The target was the GAK system XXXCH domain-containing protein from Desulfovibrionales.

Target sequence, possibly a single domain of the protein: MEFKTTKRDLEAVFTQIQSQVEEANLPDEETVNRFARLARKMHQLADETWMDEAEDFSHLAGQLLLAVKKSDVEATVMLVESLDDAQSFCHRTFRD

Starting minibinder sequence: SPEALERARAFLAEAREAREELERRVGDDERLAALLEEFRARRDRLARAPERISDRDIAGMQIFKDLLFRRADRSEARRRRRAQ

Computed backbone of the complex, before any changes:
């Protein structure tokens, strides 16, 4: 239950971030802060099967927050793309 | 631009060196080995047309490289714990 709810919330917030980047080049910092917290929680919930993927994702989420705080648009765009790639890989690995 | 091409060629050399170092560190980690192969394939694809490599391509590959080294560090730490 906790894993499924956290995953759903994480996906929703990430979709919101992607939309904001498309519209404004920088997402809202509070939204990204929530995203980073959810990514850390997903990492805390990870088992051996996907703990490395969860750590990668959490690391990138933290880097995104830092880029947004610095108003670094180029880094923000690149990190969102990297997170999207990481999310797709995770999805193929954990289809359930 | 000539400056962009110079940056791209420097990046391709750095990426090759990074891959060679990671290969020495991969050990028996099959997941890391698969990701390293993906990194090599992406680098080789970019290398086919160095003049088309953007700064965005380079930045994306630098992020991928950073994640690979972080994974290698964790993988080595796990191996050391198992050996104890």
């Amino acid at each position: 239950m906790e894993f499924k709810t956290t995953k759903r919330d994480l996906e929703a917030v990430f979709t919101q971030i992607q939309s904001q980047v498309e519209e404004a080049n920088l997402p809202d910092e509070e939204t990204v802060n929530r995203f980073a917290r959810l990514a850390r929680k997903m990492h805390q919930l990870a088992d051996e099967t996907w703990m490395d993927e969860a750590e990668d994702f959490s690391h990138l989420a933290g880097q995104l927050l830092l880029a947004v705080k610095k108003s670094d648009v180029e880094a923000t765009v690149m990190l969102v793309e990297s997170l999207d790639d990481a999310q797709s890989f995770c999805h193929r690995t954990f289809r359930d | 631009s000539p400056e962009a091409l110079e940056r791209a060629r420097a990046f391709l050399a750095e990426a090759r060196e990074a891959r060679e170092e990671l290969e020495r560190r991969v050990g028996d980690d099959e997941r890391l080995a698969a990701l390293l192969e993906e990194f090599r394939a992406r680098r080789d694809r970019l290398a086919r047309a160095p003049e088309r490599i953007s700064d965005r391509d380079i930045a994306g590959m630098q992020i991928f490289k950073d994640l690979l080294f972080r994974r290698a560090d964790r993988s080595e730490a796990r191996r050391r714990r198992r050996a104890q």

All structures and binding outcomes here were computed predictions, with no experimental measurement behind them.

The first variant combined Arg56Val, Asp66Leu and Leu67Lys, and was predicted to be a large setback from the starting design, which served as the template. All three positions lay on binder helix 3. Arg56 had rested on target Met78 and paired with target Glu81, Asp66 had hydrogen-bonded to target His59, and Leu67 had sat against target Asp56 and Leu60. The variant could not be placed reliably on the target, and no single mutation could be blamed.

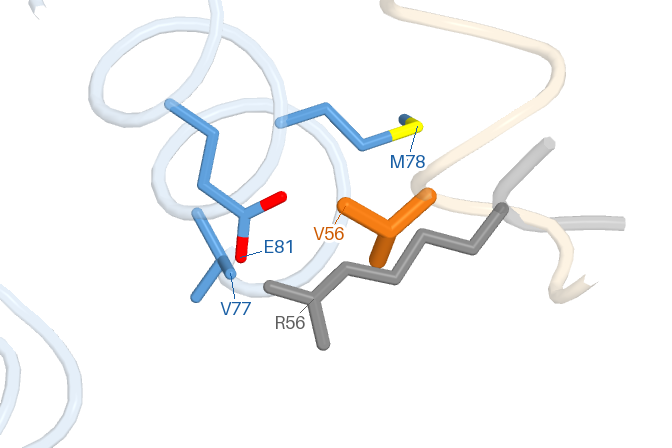
Binder Arg56Val is shown with the old side chain in gray, the new one in orange, and target Val77, Met78 and Glu81 in blue. The close-ups each come from a single predicted structure, whose polar contacts are dashed; some don't hold up in repeat predictions, and the text doesn't count them.

The modelled interaction of the Leu67Phe variant lost a great deal of strength against the template. Leucine had fitted against target Asp56 and Leu60, whereas phenylalanine gave no dependable binding geometry. Both are hydrophobic, so the likely problem was the size and shape of the rigid ring.

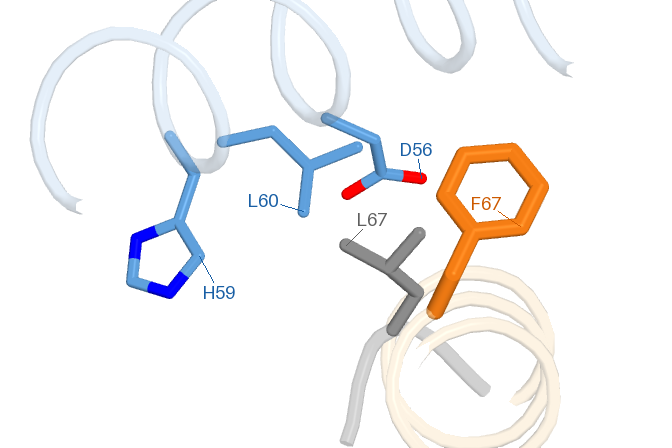
Binder Leu67Phe is shown with target Asp56, His59 and Leu60.

For predicted binding, the combination of Arg42Asn, Ile63Phe and Arg71Tyr was very harmful. Binder Arg42, on helix 2, had only grazed target Asp85. On helix 3, Ile63 had lain against target Met78, while Arg71 had touched target Asp52 and formed salt bridges with target Glu53 and Asp56. No trustworthy complex emerged. Crowding at position 63 and lost charge at position 71 were both plausible causes.

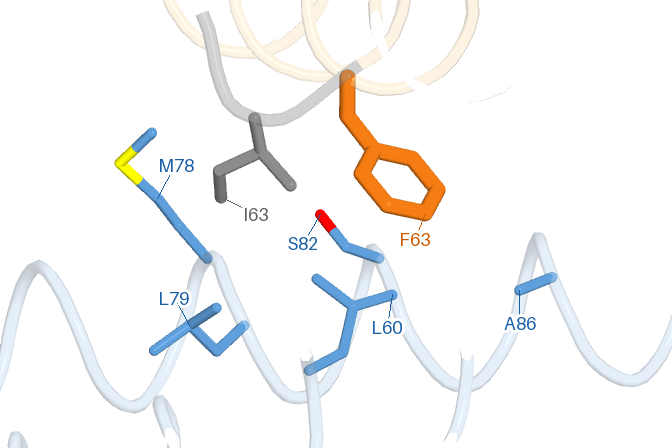
Binder Ile63Phe is shown with target Leu60, Met78, Leu79, Ser82 and Ala86.

Together, Arg9Glu, Arg31Gly and Arg42Lys weakened the predicted affinity. Position 9, on binder helix 1, made no lasting contact before or after. On helix 2, Gly31 gave up the salt bridge to target Glu53, and Lys42 lost the faint touch on target Asp85. Binder Arg71 also stopped packing against target Asp56. The lost salt bridge may have mattered, as may glycine's tendency to loosen helices or the reduced positive charge facing an acidic target surface.

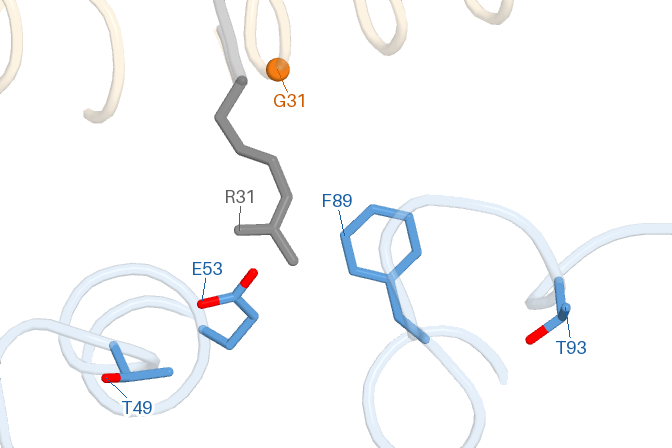
Binder Arg31Gly is shown with target Thr49, Glu53, Phe89 and Thr93.

When binding was computed for Ile63Val, Leu67Lys and Arg71Lys, the result was a large loss relative to the template. The original side chains had met target Met78, Leu60 and the acidic cluster around Asp56, but the variant had no convincing bound position. Valine shortened one hydrophobic contact residue, Lys67 put a charge in place of another, and Lys71 lacked arginine's broad hydrogen-bonding group. Any of these could have contributed.

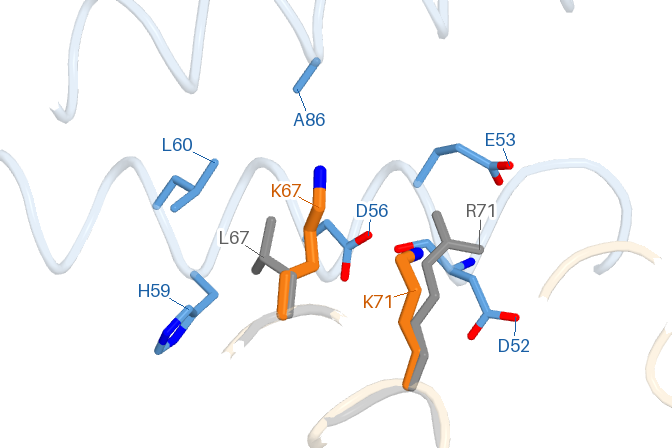
Binder Arg71Lys and Leu67Lys are shown with the variant laid onto the template's pose, beside target Asp52, Glu53, Asp56, His59 and Leu60.

Carrying Arg31Met, Arg56Gln and Arg71Tyr, the design was expected to bind far more weakly than the template. The three arginines had formed salt bridges with target Glu53, Glu81 and Asp56, and every replacement was neutral. No reliable complex was found, which suggested that charge pairing mattered collectively, without showing which arginine mattered most.

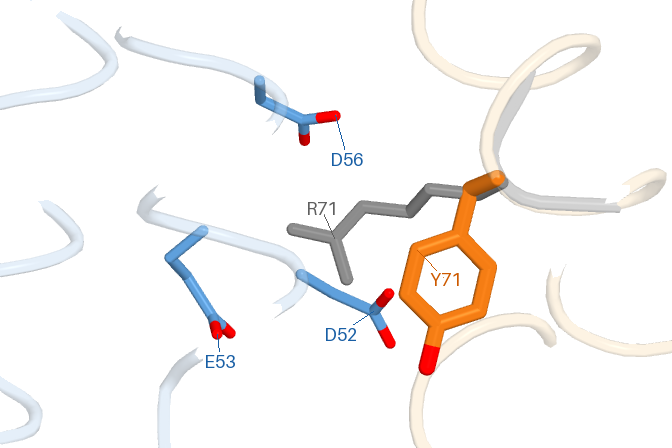
Binder Arg71Tyr is shown with the variant laid onto the template's pose, beside target Asp52, Glu53 and Asp56.

The prediction for Arg19Val, Leu35Lys and Asp55Ser was an improvement, and this variant became the template. Binder positions 19 and 35, on helices 1 and 2, made no persistent target contact in either form. On helix 3, Asp55 had made none either, while Ser55 lightly brushed target Glu74. Binder Arg71 lost its salt bridge to target Glu53. Removing a negative charge near Glu74 may have eased repulsion, but the contacts did not clearly explain the gain, and no mutation was tested separately.

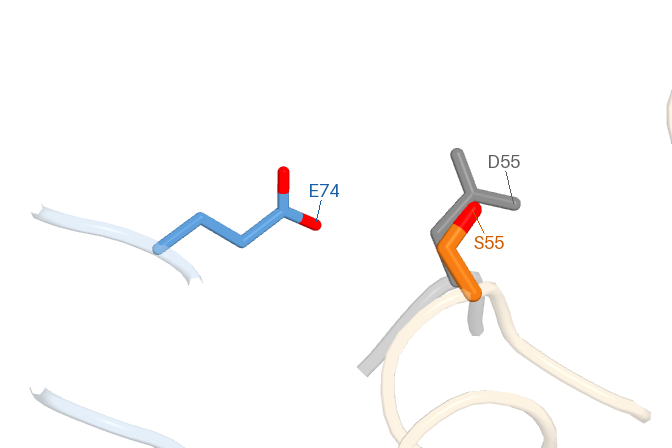
Binder Asp55Ser is shown with target Glu74.

The modelled interaction of the Ala59Ile variant gained strength over the template. Alanine, on helix 3, had reached only target Met78, whereas isoleucine lay against both Met78 and Glu74. Binder Arg56 gained contact with target Val77 but lost its salt bridge to target Glu81, and binder Arg71 no longer rested on target Asp52. The larger hydrophobic side chain probably filled space that alanine had left empty. Ile59 was carried forward in the new template.

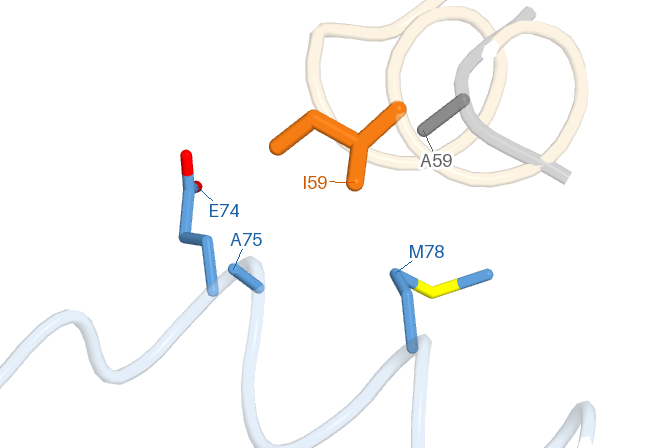
Binder Ala59Ile is shown with target Glu74, Ala75 and Met78.

For predicted binding, Leu67Tyr was severely harmful. Leucine's fit against target Asp56 and Leu60 gave way to a complex too uncertain to interpret. The result echoed phenylalanine and strengthened the inference that this site could not accommodate an aromatic ring, with or without a hydroxyl group.

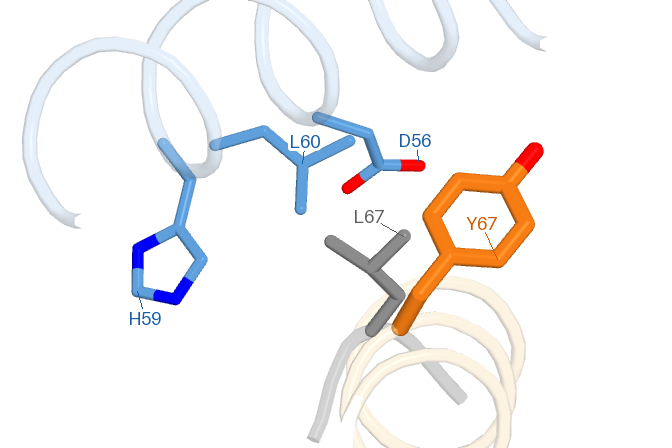
Binder Leu67Tyr is shown with target Asp56, His59 and Leu60.

Arg31Glu, Ile63Thr and Arg78Leu together sharply weakened the computed affinity. In the template, binder Arg31 paired with target Glu53, Ile63 lay against target Met78 and Leu79, and Arg78, farther along helix 3, paired with target Asp52. The variant had no credible docked arrangement. Likely contributors were an acid facing an acid, a polar group on a hydrophobic patch and the loss of a partner for Asp52.

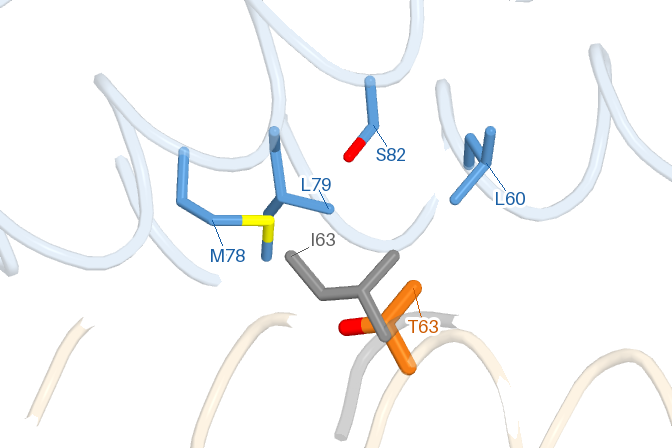
Binder Ile63Thr is shown with target Leu60, Met78, Leu79 and Ser82.

When binding was modelled for Asp66Ser, Arg70His and Arg71His, the result was a large loss relative to the template. Binder Asp66 and Arg70 had both hydrogen-bonded to target His59, and Arg70 and Arg71 had formed salt bridges with target Glu55 and Asp56, respectively. The new contacts could not be established. Histidine is shorter than arginine and mostly uncharged, so it probably substituted poorly, though Ser66 may have shared the blame.

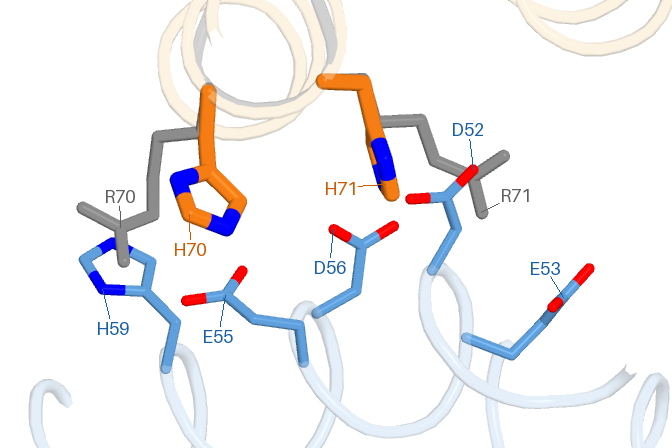
Binder Arg70His and Arg71His are shown with the variant laid onto the template's pose, beside target Asp52, Glu53, Glu55, Asp56 and His59.

Carrying Arg31Tyr, Ser55Asn and Arg71Asn, the design was predicted to be a much weaker binder than the template. The salt bridges from binder Arg31 and Arg71 to target Glu53 and Asp56 disappeared, as did the hydrogen bond that Ser55 made to target Glu74 in this template. The binder shifted: Tyr31 hydrogen-bonded to the backbone of target Ser88 and leaned on target Phe89 and Arg92, while Asn71 also met Phe89. Binder Asp29 and Lys35 joined that patch, but Arg56 left target Val77 and Met78, and Ile59 left target Glu74. The new contacts apparently could not make up for the old ones.

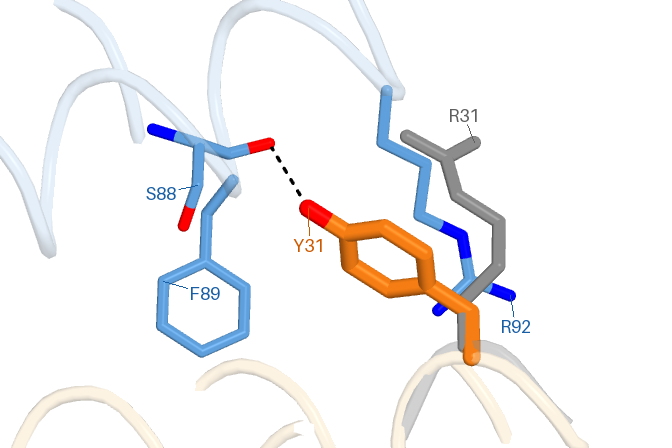
Binder Arg31Tyr is shown with the old binder laid onto the new pose, beside target Ser88, Phe89 and Arg92.

The prediction for Ile59Gln was a large setback. Glutamine kept the contact with target Met78 but lost the one with Glu74. Binder Ile63 came away from target Leu79, and Arg56 traded target Val77 for its earlier salt bridge with Glu81. Added contacts from binder Leu67 to target His59 and from Arg71 to target Asp52 did not compensate. A polar amide seemed a poor substitute for compact hydrophobic bulk.

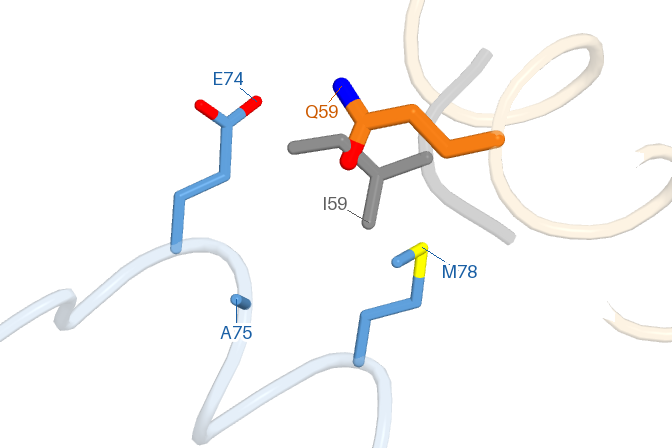
Binder Ile59Gln is shown with target Glu74, Ala75 and Met78.

The computed interaction of the Ile59Tyr variant lost strength against the template. Tyrosine likewise touched target Met78 but not Glu74. Binder Arg56 again switched from target Val77 to Glu81, and binder Ile63 lost its contact with Met78. The ring may have preserved some hydrophobic character, making the loss smaller than with glutamine, while its bulk disturbed neighboring contacts.

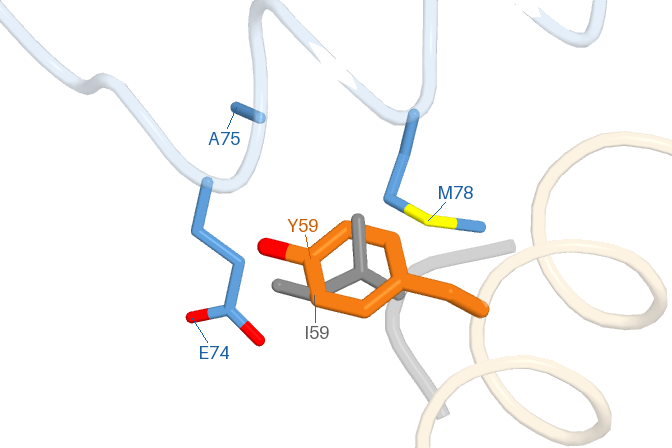
Binder Ile59Tyr is shown with target Glu74, Ala75 and Met78.

For predicted binding, Leu67Ile was inconsequential, and the template kept leucine. Isoleucine sat against target Asp56 and Leu60 just as leucine had. Set beside the aromatic substitutions, this suggested that the site tolerated different branching as long as the side chain stayed aliphatic and similar in size.

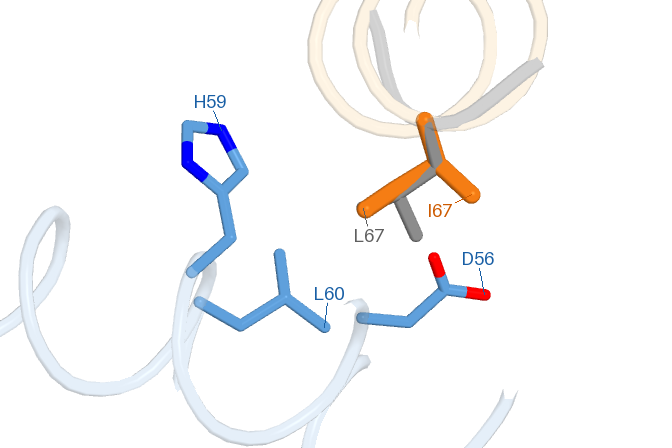
Binder Leu67Ile is shown with target Asp56, His59 and Leu60.

Arg31Lys left the expected affinity about where it was, and arginine stayed in the template. Lysine preserved the salt bridge from helix 2 to target Glu53, so a positive charge on a long side chain appeared to be sufficient there.

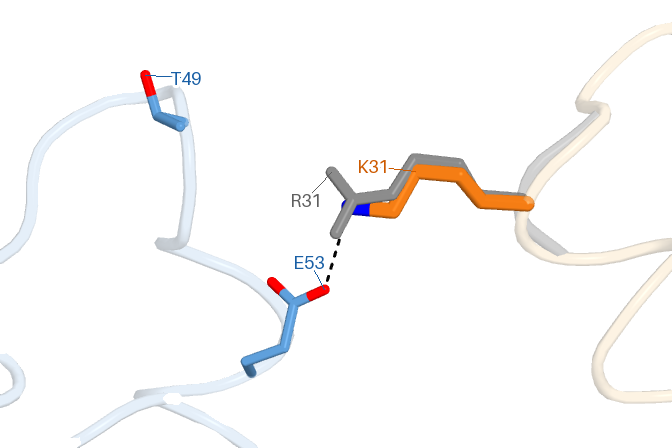
Binder Arg31Lys is shown with target Thr49 and Glu53.

When binding was computed for Ser55Ala, Ile59Lys and Ile63Val, the result was a large loss relative to the template. Ala55 could not keep the hydrogen bond to target Glu74. Lys59 touched target Met78 but, despite its charge, formed no salt bridge with Glu74, and Val63 reached Met78 but not target Leu79. Binder Arg56 left target Val77 and Met78 and paired with Glu81, while Leu67 picked up target His59. The mutations seemed jointly to have thinned the hydrophobic packing.

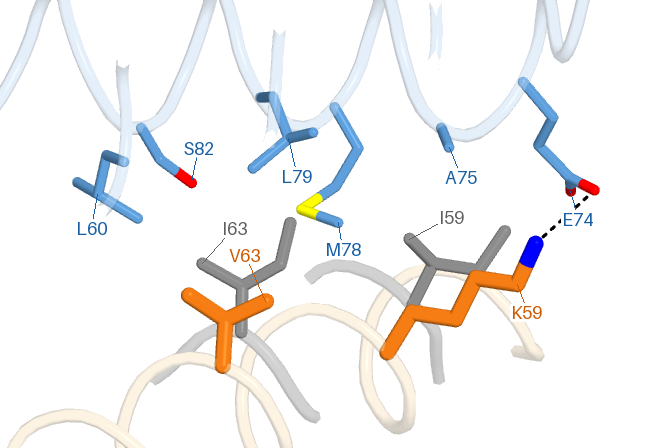
Binder Ile63Val and Ile59Lys are shown with target Leu60, Glu74, Ala75, Met78, Leu79 and Ser82.

The best design overall carried Arg19Val, Leu35Lys, Asp55Ser and Ala59Ile. It was predicted to bind far better than the starting design, and its interface was modelled with confidence.

Final sequence: SPEALERARAFLAEAREAVEELERRVGDDERLAAKLEEFRARRDRLARAPERISSRDIIGMQIFKDLLFRRADRSEARRRRRAQ

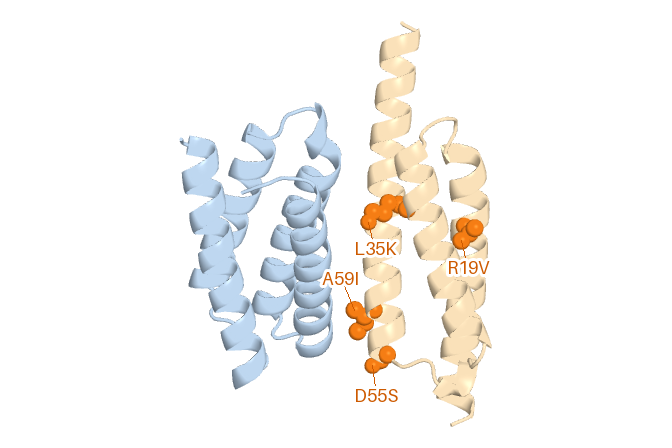
The whole final complex is shown with the target in pale blue, the binder in pale orange and the side chains that differ from the start as orange spheres.

The predictions favored a binder whose helix 3 matched two kinds of target surface. Around target Met78, they favored branched hydrophobic side chains, with binder Ile59 and Ile63 covering that residue and reaching target Glu74 and Leu79. Binder Arg56 lay across target Val77 and Met78, and Ser55 offered target Glu74 a hydrogen bond. Beside target Leu60, binder position 67 suited leucine or isoleucine. Against the acidic patch of target Asp52, Glu53, Glu55 and Asp56, the predictions favored long, positive side chains: binder Arg70, Arg71, Arg74 and Arg78, plus arginine or lysine at position 31. Binder Asp66 and Arg70 supplied hydrogen bonds to target His59.

The evidence was firmest at binder positions 31, 59 and 67, which were mutated singly; the other preferences rested on combined mutations or on contacts alone. The predictions argued against aromatic rings at position 67 and against glutamine or tyrosine in place of Ile59. Less directly, they argued against replacing Ile63 or stripping positive charge from the side facing the target's acids.